# Variants of a minibinder against a Dabb family protein

The target is a Dabb family protein from Gemmatimonas sp.

Target sequence: MPMLVHAVYFWLRPDLSDDERASFESNLKALSAIPSQGCYIGTPASTDRPVIDRTYTWALVLLFRDMAEHDAYQVHPAHQQFVAQNKSRWSRVQIYDSE

Starting binder sequence: SIERVRRLRKYFKSREEIKETLKSAIRGFLQIAIGDFNPDGTLTKEDKKILESLVDSADKLVDAYSDKFSDEQLVAIILGIMDSMPSV

Predicted starting complex, target first:
């Protein structure tokens, strides 16, 4: 059964205060409450080879059973609140969806 | 897009769940449209008052007029709102 992997990488603005950074982390981690098959949140690991991009600030990787679970995530109130509260805090977002 | 509507429609277990999701999508859109957040991610006092008033009005409109729409039409409206916003 194919899984949809939704991988999101955030580059936060460098001028954010400590409060803004803490708020972003807390709000990002709250997304784990939205139904999924797995939710992994982290920062760049210690791996350090030229092919590895370590420039992002936070990673959010979600596993969905199918496209319907992904669409439900996208419309979920917690997801919408996260975006509304935090969209001004990142300078870049990169998303990779695979299955 | 008709496939997305039908797919997402199956996820919902009741019309009440669809209506609550629509109300939430409208709140998300309004929060983004207002846009003035404190460093901790909360709205300013002034913007919070405006948002609460707009959300209250929108909730009442959904409750008053949702009966004019099928479940699939309500899901389509949700998706239209979602597609107009940034998303992660």
């Amino acid at each position: 059964m194919p899984m949809l992997v939704h991988a999101v990488y955030f580059w936060l603005r460098p001028d954010l205060s400590d409060d803004e950074r803490a708020s972003f982390e807390s709000n990002l981690k709250a997304l784990s409450a939205i139904p999924s098959q797995g939710c992994y949140i982290g920062t760049p690991a210690s791996t350090d080879r030229p092919v590895i991009d370590r420039t992002y600030t936070w990673a959010l990787v979600l596993l969905f059973r199918d496209m319907a679970e992904h669409d439900a995530y996208q419309v979920h109130p917690a997801h919408q609140q996260f975006v509304a509260q935090n969209k001004s805090r990142w300078s870049r977002v990169q998303i990779y969806d695979s299955e | 897009s008709i496939e997305r509507v039908r797919r997402l429609r199956k996820y919902f277990k009741s019309r009440e769940e669809i209506k609550e999701t629509l109300k939430s999508a409208i709140r998300g859109f309004l929060q983004i449209a207002i846009g003035d957040f404190n460093p901790d991610g909360t709205l300013t006092k002034e913007d919070k008052k405006i948002l609460e008033s707009l959300v209250d009005s929108a909730d009442k409109l959904v409750d008053a007029y949702s009966d004019k729409f099928s479940d699939e039409q309500l899901v389509a409206i949700i998706l239209g709102i979602m597609d107009s916003m940034p998303s992660v």

All structures, and all judgments of whether a mutation raises, lowers or preserves binding, are computed rather than measured.

## 1. Y11A and I32Q

Variant Y11A/I32Q is predicted to bind like the starting design, which remains the incumbent. In helix 1, Ala11 only grazes target Ala72, where the tyrosine packed. In helix 2, polar Gln32 keeps target Lys87 but loses Ala84. A new salt bridge from binder Asp36 to that lysine may compensate.

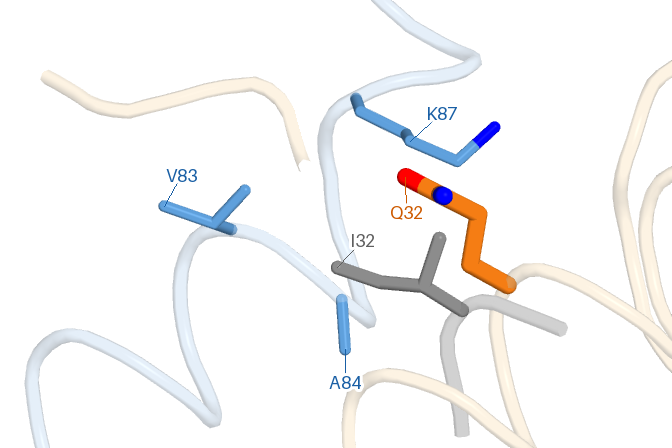
I32Q with target Val83, Ala84 and Lys87, showing the old side chain in gray, the new in orange and target residues in blue. In every panel, a dashed line is a polar contact in that particular model; the text follows the consensus of the predictions, so the two can differ.

## 2. L8W and P39Y

For the L8W/P39Y variant, predicted affinity falls relative to the incumbent. Binder Leu8 in helix 1 had rested against target Asp71, Ala72 and Val75, and loop residue Pro39 against target Glu20. The variant cannot be placed reliably on the target. Aromatic bulk may be responsible, at either position.

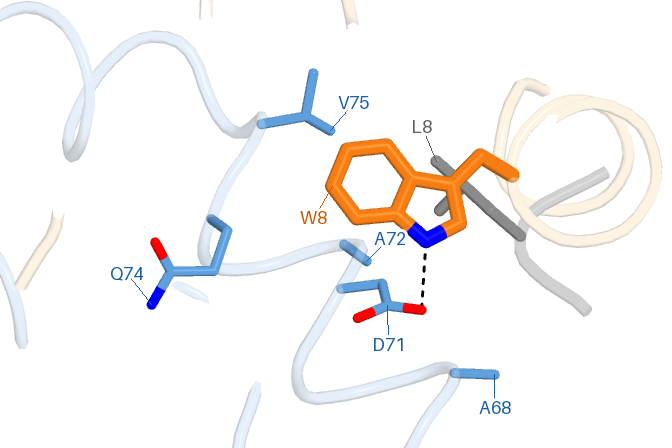
L8W with target Asp71, Ala72 and Val75.

## 3. F37V and M82F

The modelled affinity of F37V/M82F, set against the incumbent, comes out even. Shortening binder Phe37 in helix 2 gives up target Ala84 and Gln85, while Phe82 in helix 4 keeps target Val75 and adds Gln74. These changes may offset each other, or both may matter little.

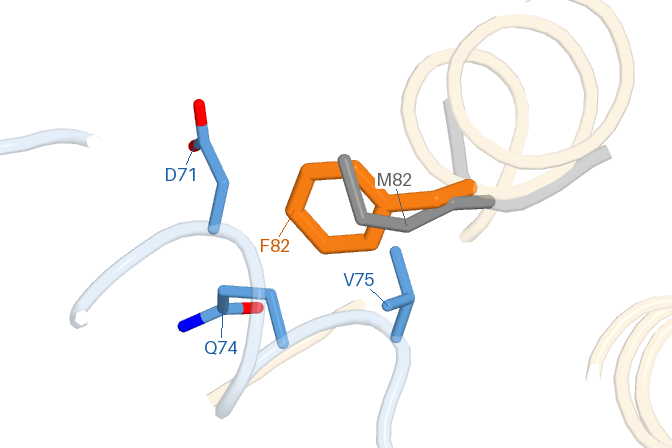
M82F with target Asp71, Gln74 and Val75.

## 4. L8S and I78S

Per the model, L8S/I78S probably does not alter affinity. Binder Ser8 loses most of the leucine's packing, whereas Ser78 in helix 4 still meets target Val75, as isoleucine did. Both positions appear to tolerate a small polar side chain.

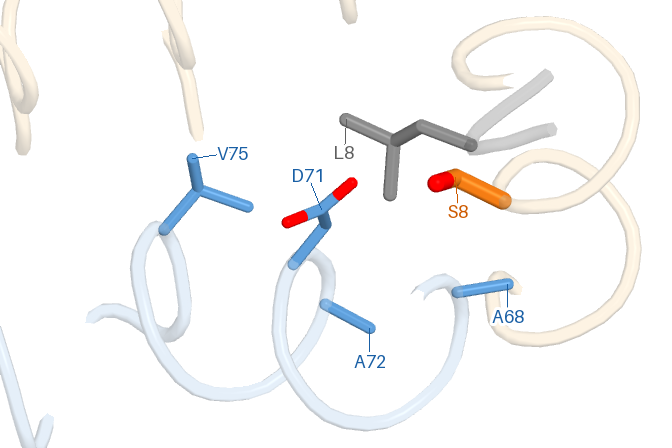
L8S with target Ala68, Asp71, Ala72 and Val75.

## 5. I78Y

Against the target, I78Y makes for a far worse predicted binder. Binder Ile78 had packed against target Val75, and with tyrosine no dependable binding arrangement emerges. Since serine is tolerated here, the likely problem is the size of the ring rather than its hydroxyl.

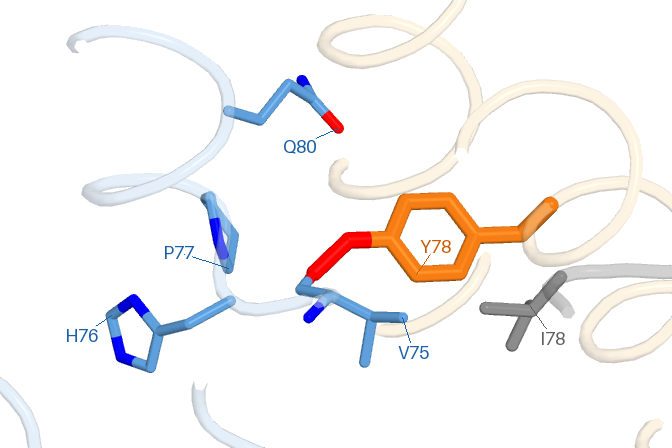
I78Y with target Val75, His76, Pro77 and Gln80.

## 6. I32L

In the prediction, variant I32L behaves as a binder equivalent to the incumbent, which is still the starting design. Leucine covers target Ala84 and Lys87 just as isoleucine does, suggesting that this patch accepts either branching pattern in a hydrophobe of this size.

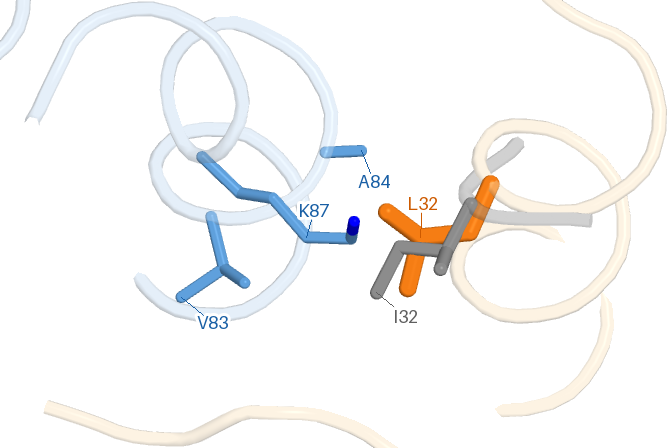
I32L with target Val83, Ala84 and Lys87.

## 7. T42K and S87Q

For the T42K/S87Q variant, computed affinity rises sharply, and it becomes the incumbent. In a binder loop, Lys42 forms a salt bridge with target Glu20, where threonine had no stable contact. In the C-terminal tail, Gln87 trades the serine's hydrogen bond to target Gln74 for light contact with that residue and Ile95. The charge pair is the more conspicuous change, but this variant cannot separate the two mutations.

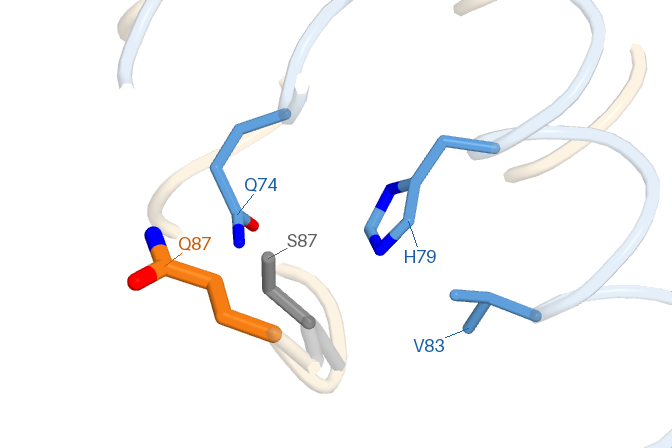
S87Q with target Gln74, His79 and Val83.

## 8. L8Y and T21M

The predicted affinity of L8Y/T21M comes out far behind the incumbent's. Binder Leu8 and Thr21, the latter in helix 2, had both touched target Val75, and the variant yields no trustworthy placement. Larger side chains plausibly crowd that valine, though either mutation could be at fault.

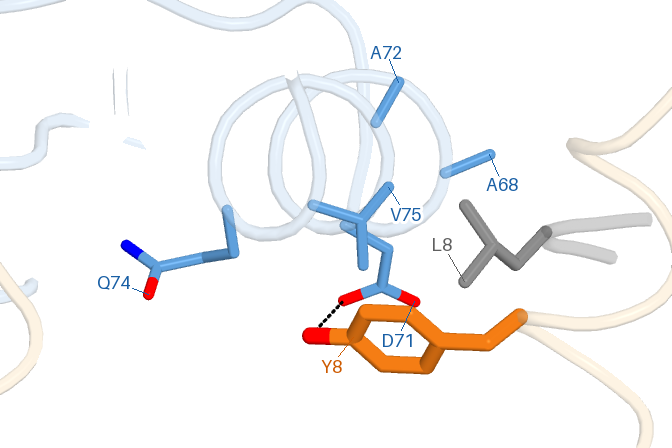
L8Y with target Asp71, Ala72 and Val75.

## 9. Q31W

Per the model, Q31W probably lowers affinity. In helix 2, Trp31 retains the glutamine's packing against target Ala84, adds a hydrogen bond to its backbone and reaches target Gln85. Elsewhere, binder Arg7 replaces Arg4 as the partner of target Asp71. The richer local contacts do not explain the decline.

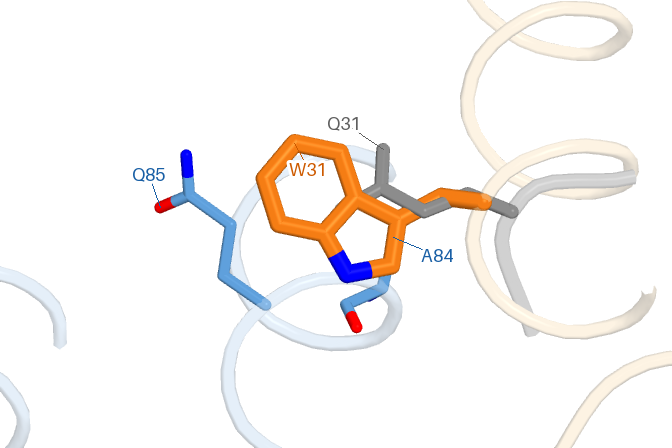
Q31W with target Ala84 and Gln85.

## 10. G28A

G28A is predicted to make a better binder and joins the incumbent. Binder Gly28 in helix 2 only brushed target Ala84, whereas the alanine methyl packs against target Gln80, which also gains a hydrogen bond to the backbone of binder Thr21. Alanine probably fills a small gap and may also steady the helix, since it favors helical geometry more than glycine does.

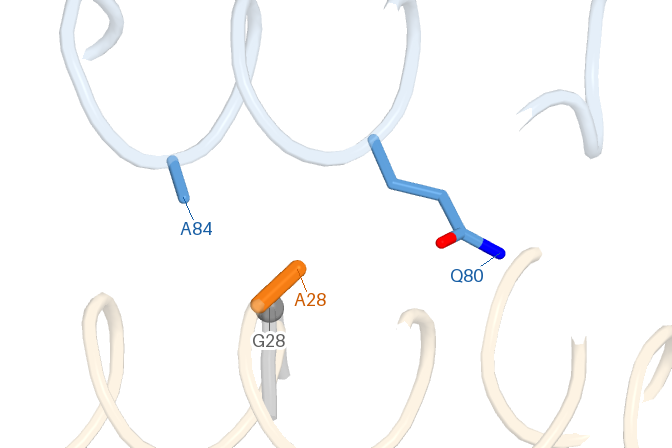
G28A with target Gln80 and Ala84.

## 11. L8M and Q31R

Variant L8M/Q31R behaves in the model as a severely compromised binder. Binder Met8 keeps target Asp71 and Val75 but loses Ala72, and binder Arg31 still lies against target Ala84. The hydrogen bond from binder Thr21 to target Gln80 disappears. Such modest shifts do not account for so large a drop.

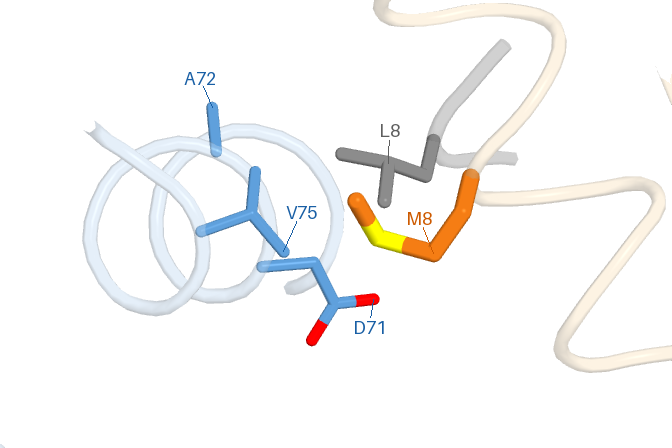
L8M with target Asp71, Ala72 and Val75.

## 12. I78M and P86W

For the I78M/P86W variant, expected affinity falls. Binder Met78 preserves the contact with target Val75. In the tail, Pro86 had nestled against target Val83 and Lys87, while tryptophan scarcely reaches the valine. Losing the compact, rigid proline may unsettle the tail, although the methionine could also contribute.

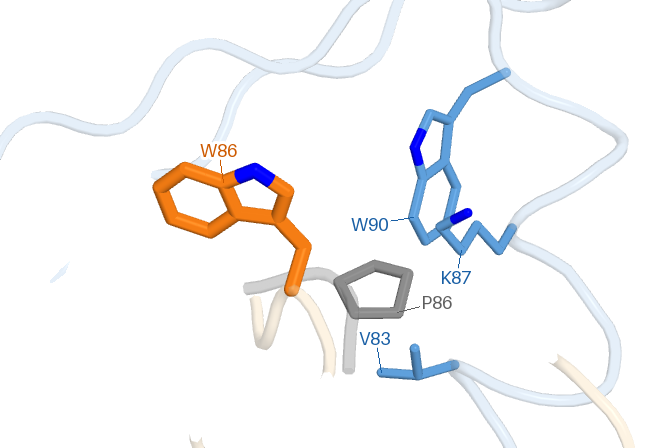
P86W with target Val83, Lys87 and Trp90.

## 13. Y11H and K42T

The computed affinity of Y11H/K42T comes out even with the incumbent, which retains Tyr11 and Lys42. Histidine meets target Ala72 as tyrosine does, while restoring threonine removes the salt bridge to target Glu20. That bridge therefore seems dispensable, pointing indirectly to S87Q as the main source of the gain in variant 7.

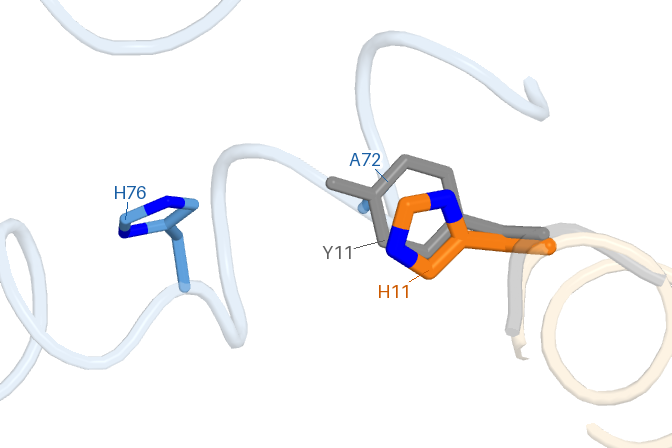
Y11H with target Ala72 and His76.

## 14. R7A and M82S

Per the model, R7A/M82S probably boosts affinity, and both mutations are carried forward. In helix 1, Ala7 gives up the arginine's packing against target Met67 and Ala68 and its salt bridge to Asp71, which binder Arg4 takes over. Binder Ser82 exchanges the methionine's packing against target Val75 and Gln80 for a hydrogen bond to the backbone of target Gln74. A short polar group may suit that backbone, but neither mutation is tested alone.

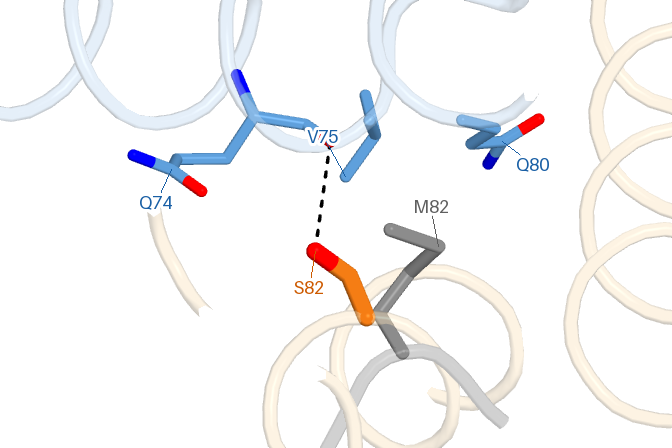
M82S with target Gln74, Val75 and Gln80.

## 15. Y11K and A58G

Against the target, Y11K/A58G makes for essentially unchanged predicted binding and is not retained. Binder Lys11 lies along target Ala68, Glu69 and Ala72 as tyrosine does, its methylene chain presumably standing in for the ring. Position 58 in helix 3 makes no lasting target contact with either residue.

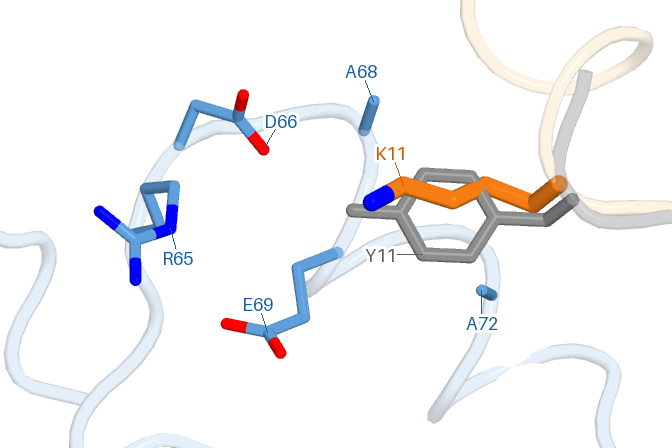
Y11K with target Ala68, Glu69 and Ala72.

## 16. A25K and I32V

Variant A25K/I32V is modelled as a much weaker binder than the incumbent. In helix 2, Lys25 keeps the backbone hydrogen bond to target Gln80 and adds packing there. The shorter Val32 loses target Val83, and binder Pro86 loses its packing against target Val83 and Trp90. Crowding by the lysine or loosening of this hydrophobic patch could each explain the result.

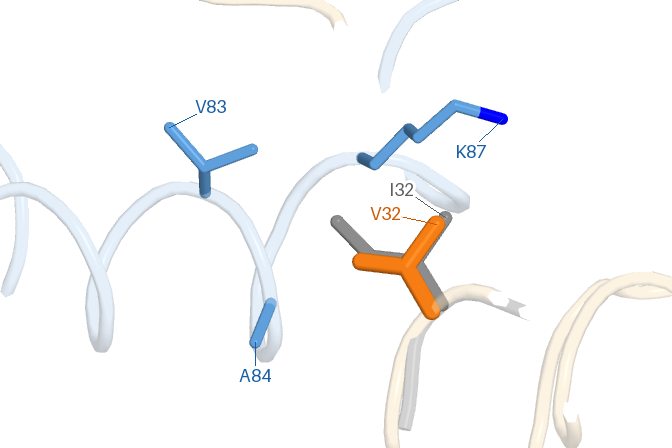
I32V with target Val83, Ala84 and Lys87.

## 17. Y11K and Q73E

For the Y11K/Q73E variant, predicted affinity stays level, and the incumbent stands. Binder Lys11 again reproduces the tyrosine's contacts, without forming a salt bridge to nearby target Glu69. Binder position 73 in helix 4 has no consistent target partner as glutamine or glutamate.

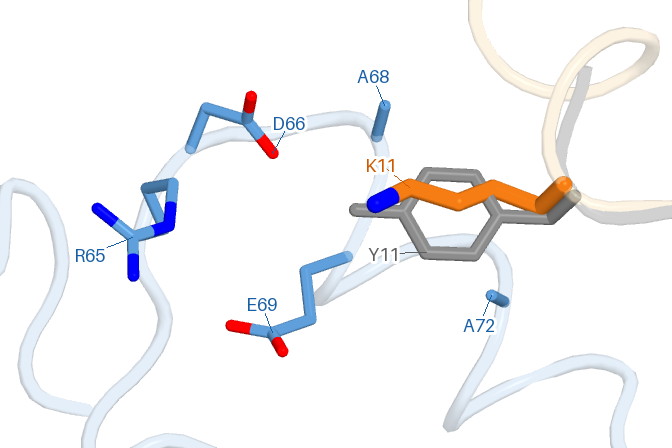
Y11K with target Asp66, Ala68, Glu69 and Ala72.

## 18. Y11M and Q87N

The modelled affinity of Y11M/Q87N, set against the incumbent, comes out even. Binder Met11 preserves the tyrosine's packing. Like glutamine, binder Asn87 contacts and hydrogen-bonds to target Gln74, and it also reaches target His79, while binder Ser82 loses its hydrogen bond. Either amide appears acceptable at position 87.

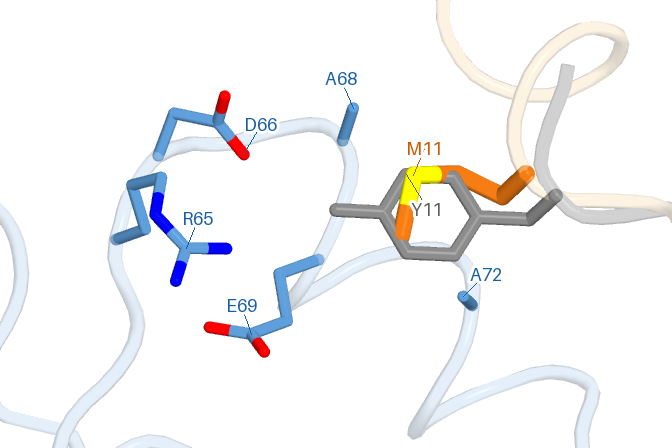
Y11M with target Ala68, Glu69 and Ala72.

## 19. R15K

Per the model, R15K probably leaves affinity unaltered, and the incumbent is kept. Neither arginine nor lysine at this helix 2 position engages the target steadily, and the exchange conserves the positive charge.

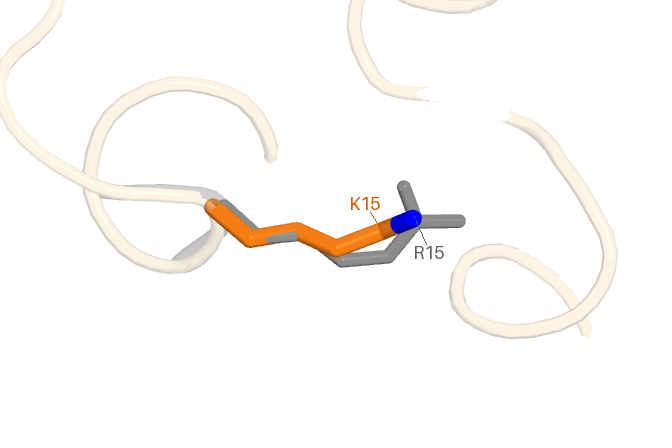
R15K, with no target residue close enough to be drawn.

## The final design and what the target favors

The best design is variant 14, which carries R7A, G28A, T42K, M82S and S87Q. It is predicted to bind far better than the start, with a confidently modelled interface.

Final binder sequence: SIERVRALRKYFKSREEIKETLKSAIRAFLQIAIGDFNPDGKLTKEDKKILESLVDSADKLVDAYSDKFSDEQLVAIILGISDSMPQV

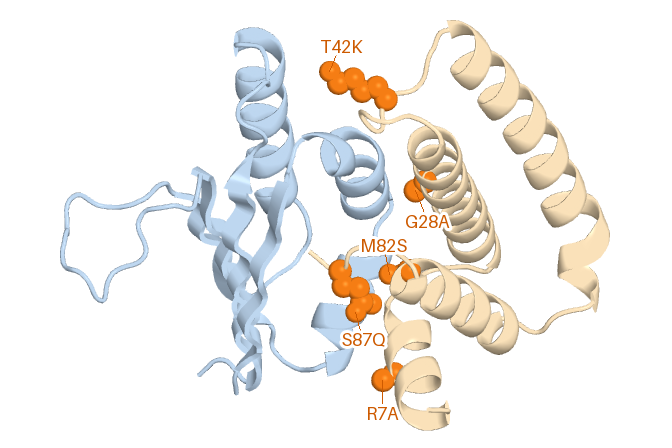
The final complex, with the target pale blue, the binder pale orange and side chains that differ from the start as orange spheres.

In the binder's tail, the predictions favor proline at 86, against target Val83, Lys87 and Trp90, and an amide at 87, beside target Gln74. Binder Val88, never varied, sits among target Val8, Phe10, Phe82 and Trp90 and makes backbone hydrogen bonds to target His6 and Tyr73.

Along helix 2, they favor alanine at 28 against target Gln80, which also hydrogen-bonds to binder Ser24 and Ala25, with glutamine at 31 and isoleucine or leucine at 32, where glutamine is also tolerated. Around target Asp71 to Val75, the preferred binder combines Leu8 and Ile78 with small residues at 7 and 82, while Arg4 supplies a salt bridge. Binder position 11 is permissive, and the charge at 42 appears optional.

The predictions argue against tyrosine at 78 and tryptophan at 31, each tested alone. Paired mutations also caution against bulkier or longer side chains at 8, 21, 25, 31, 39 and 86, and against valine at 32. Overall, they favor compact side chains that fit closely over larger ones that simply add contacts.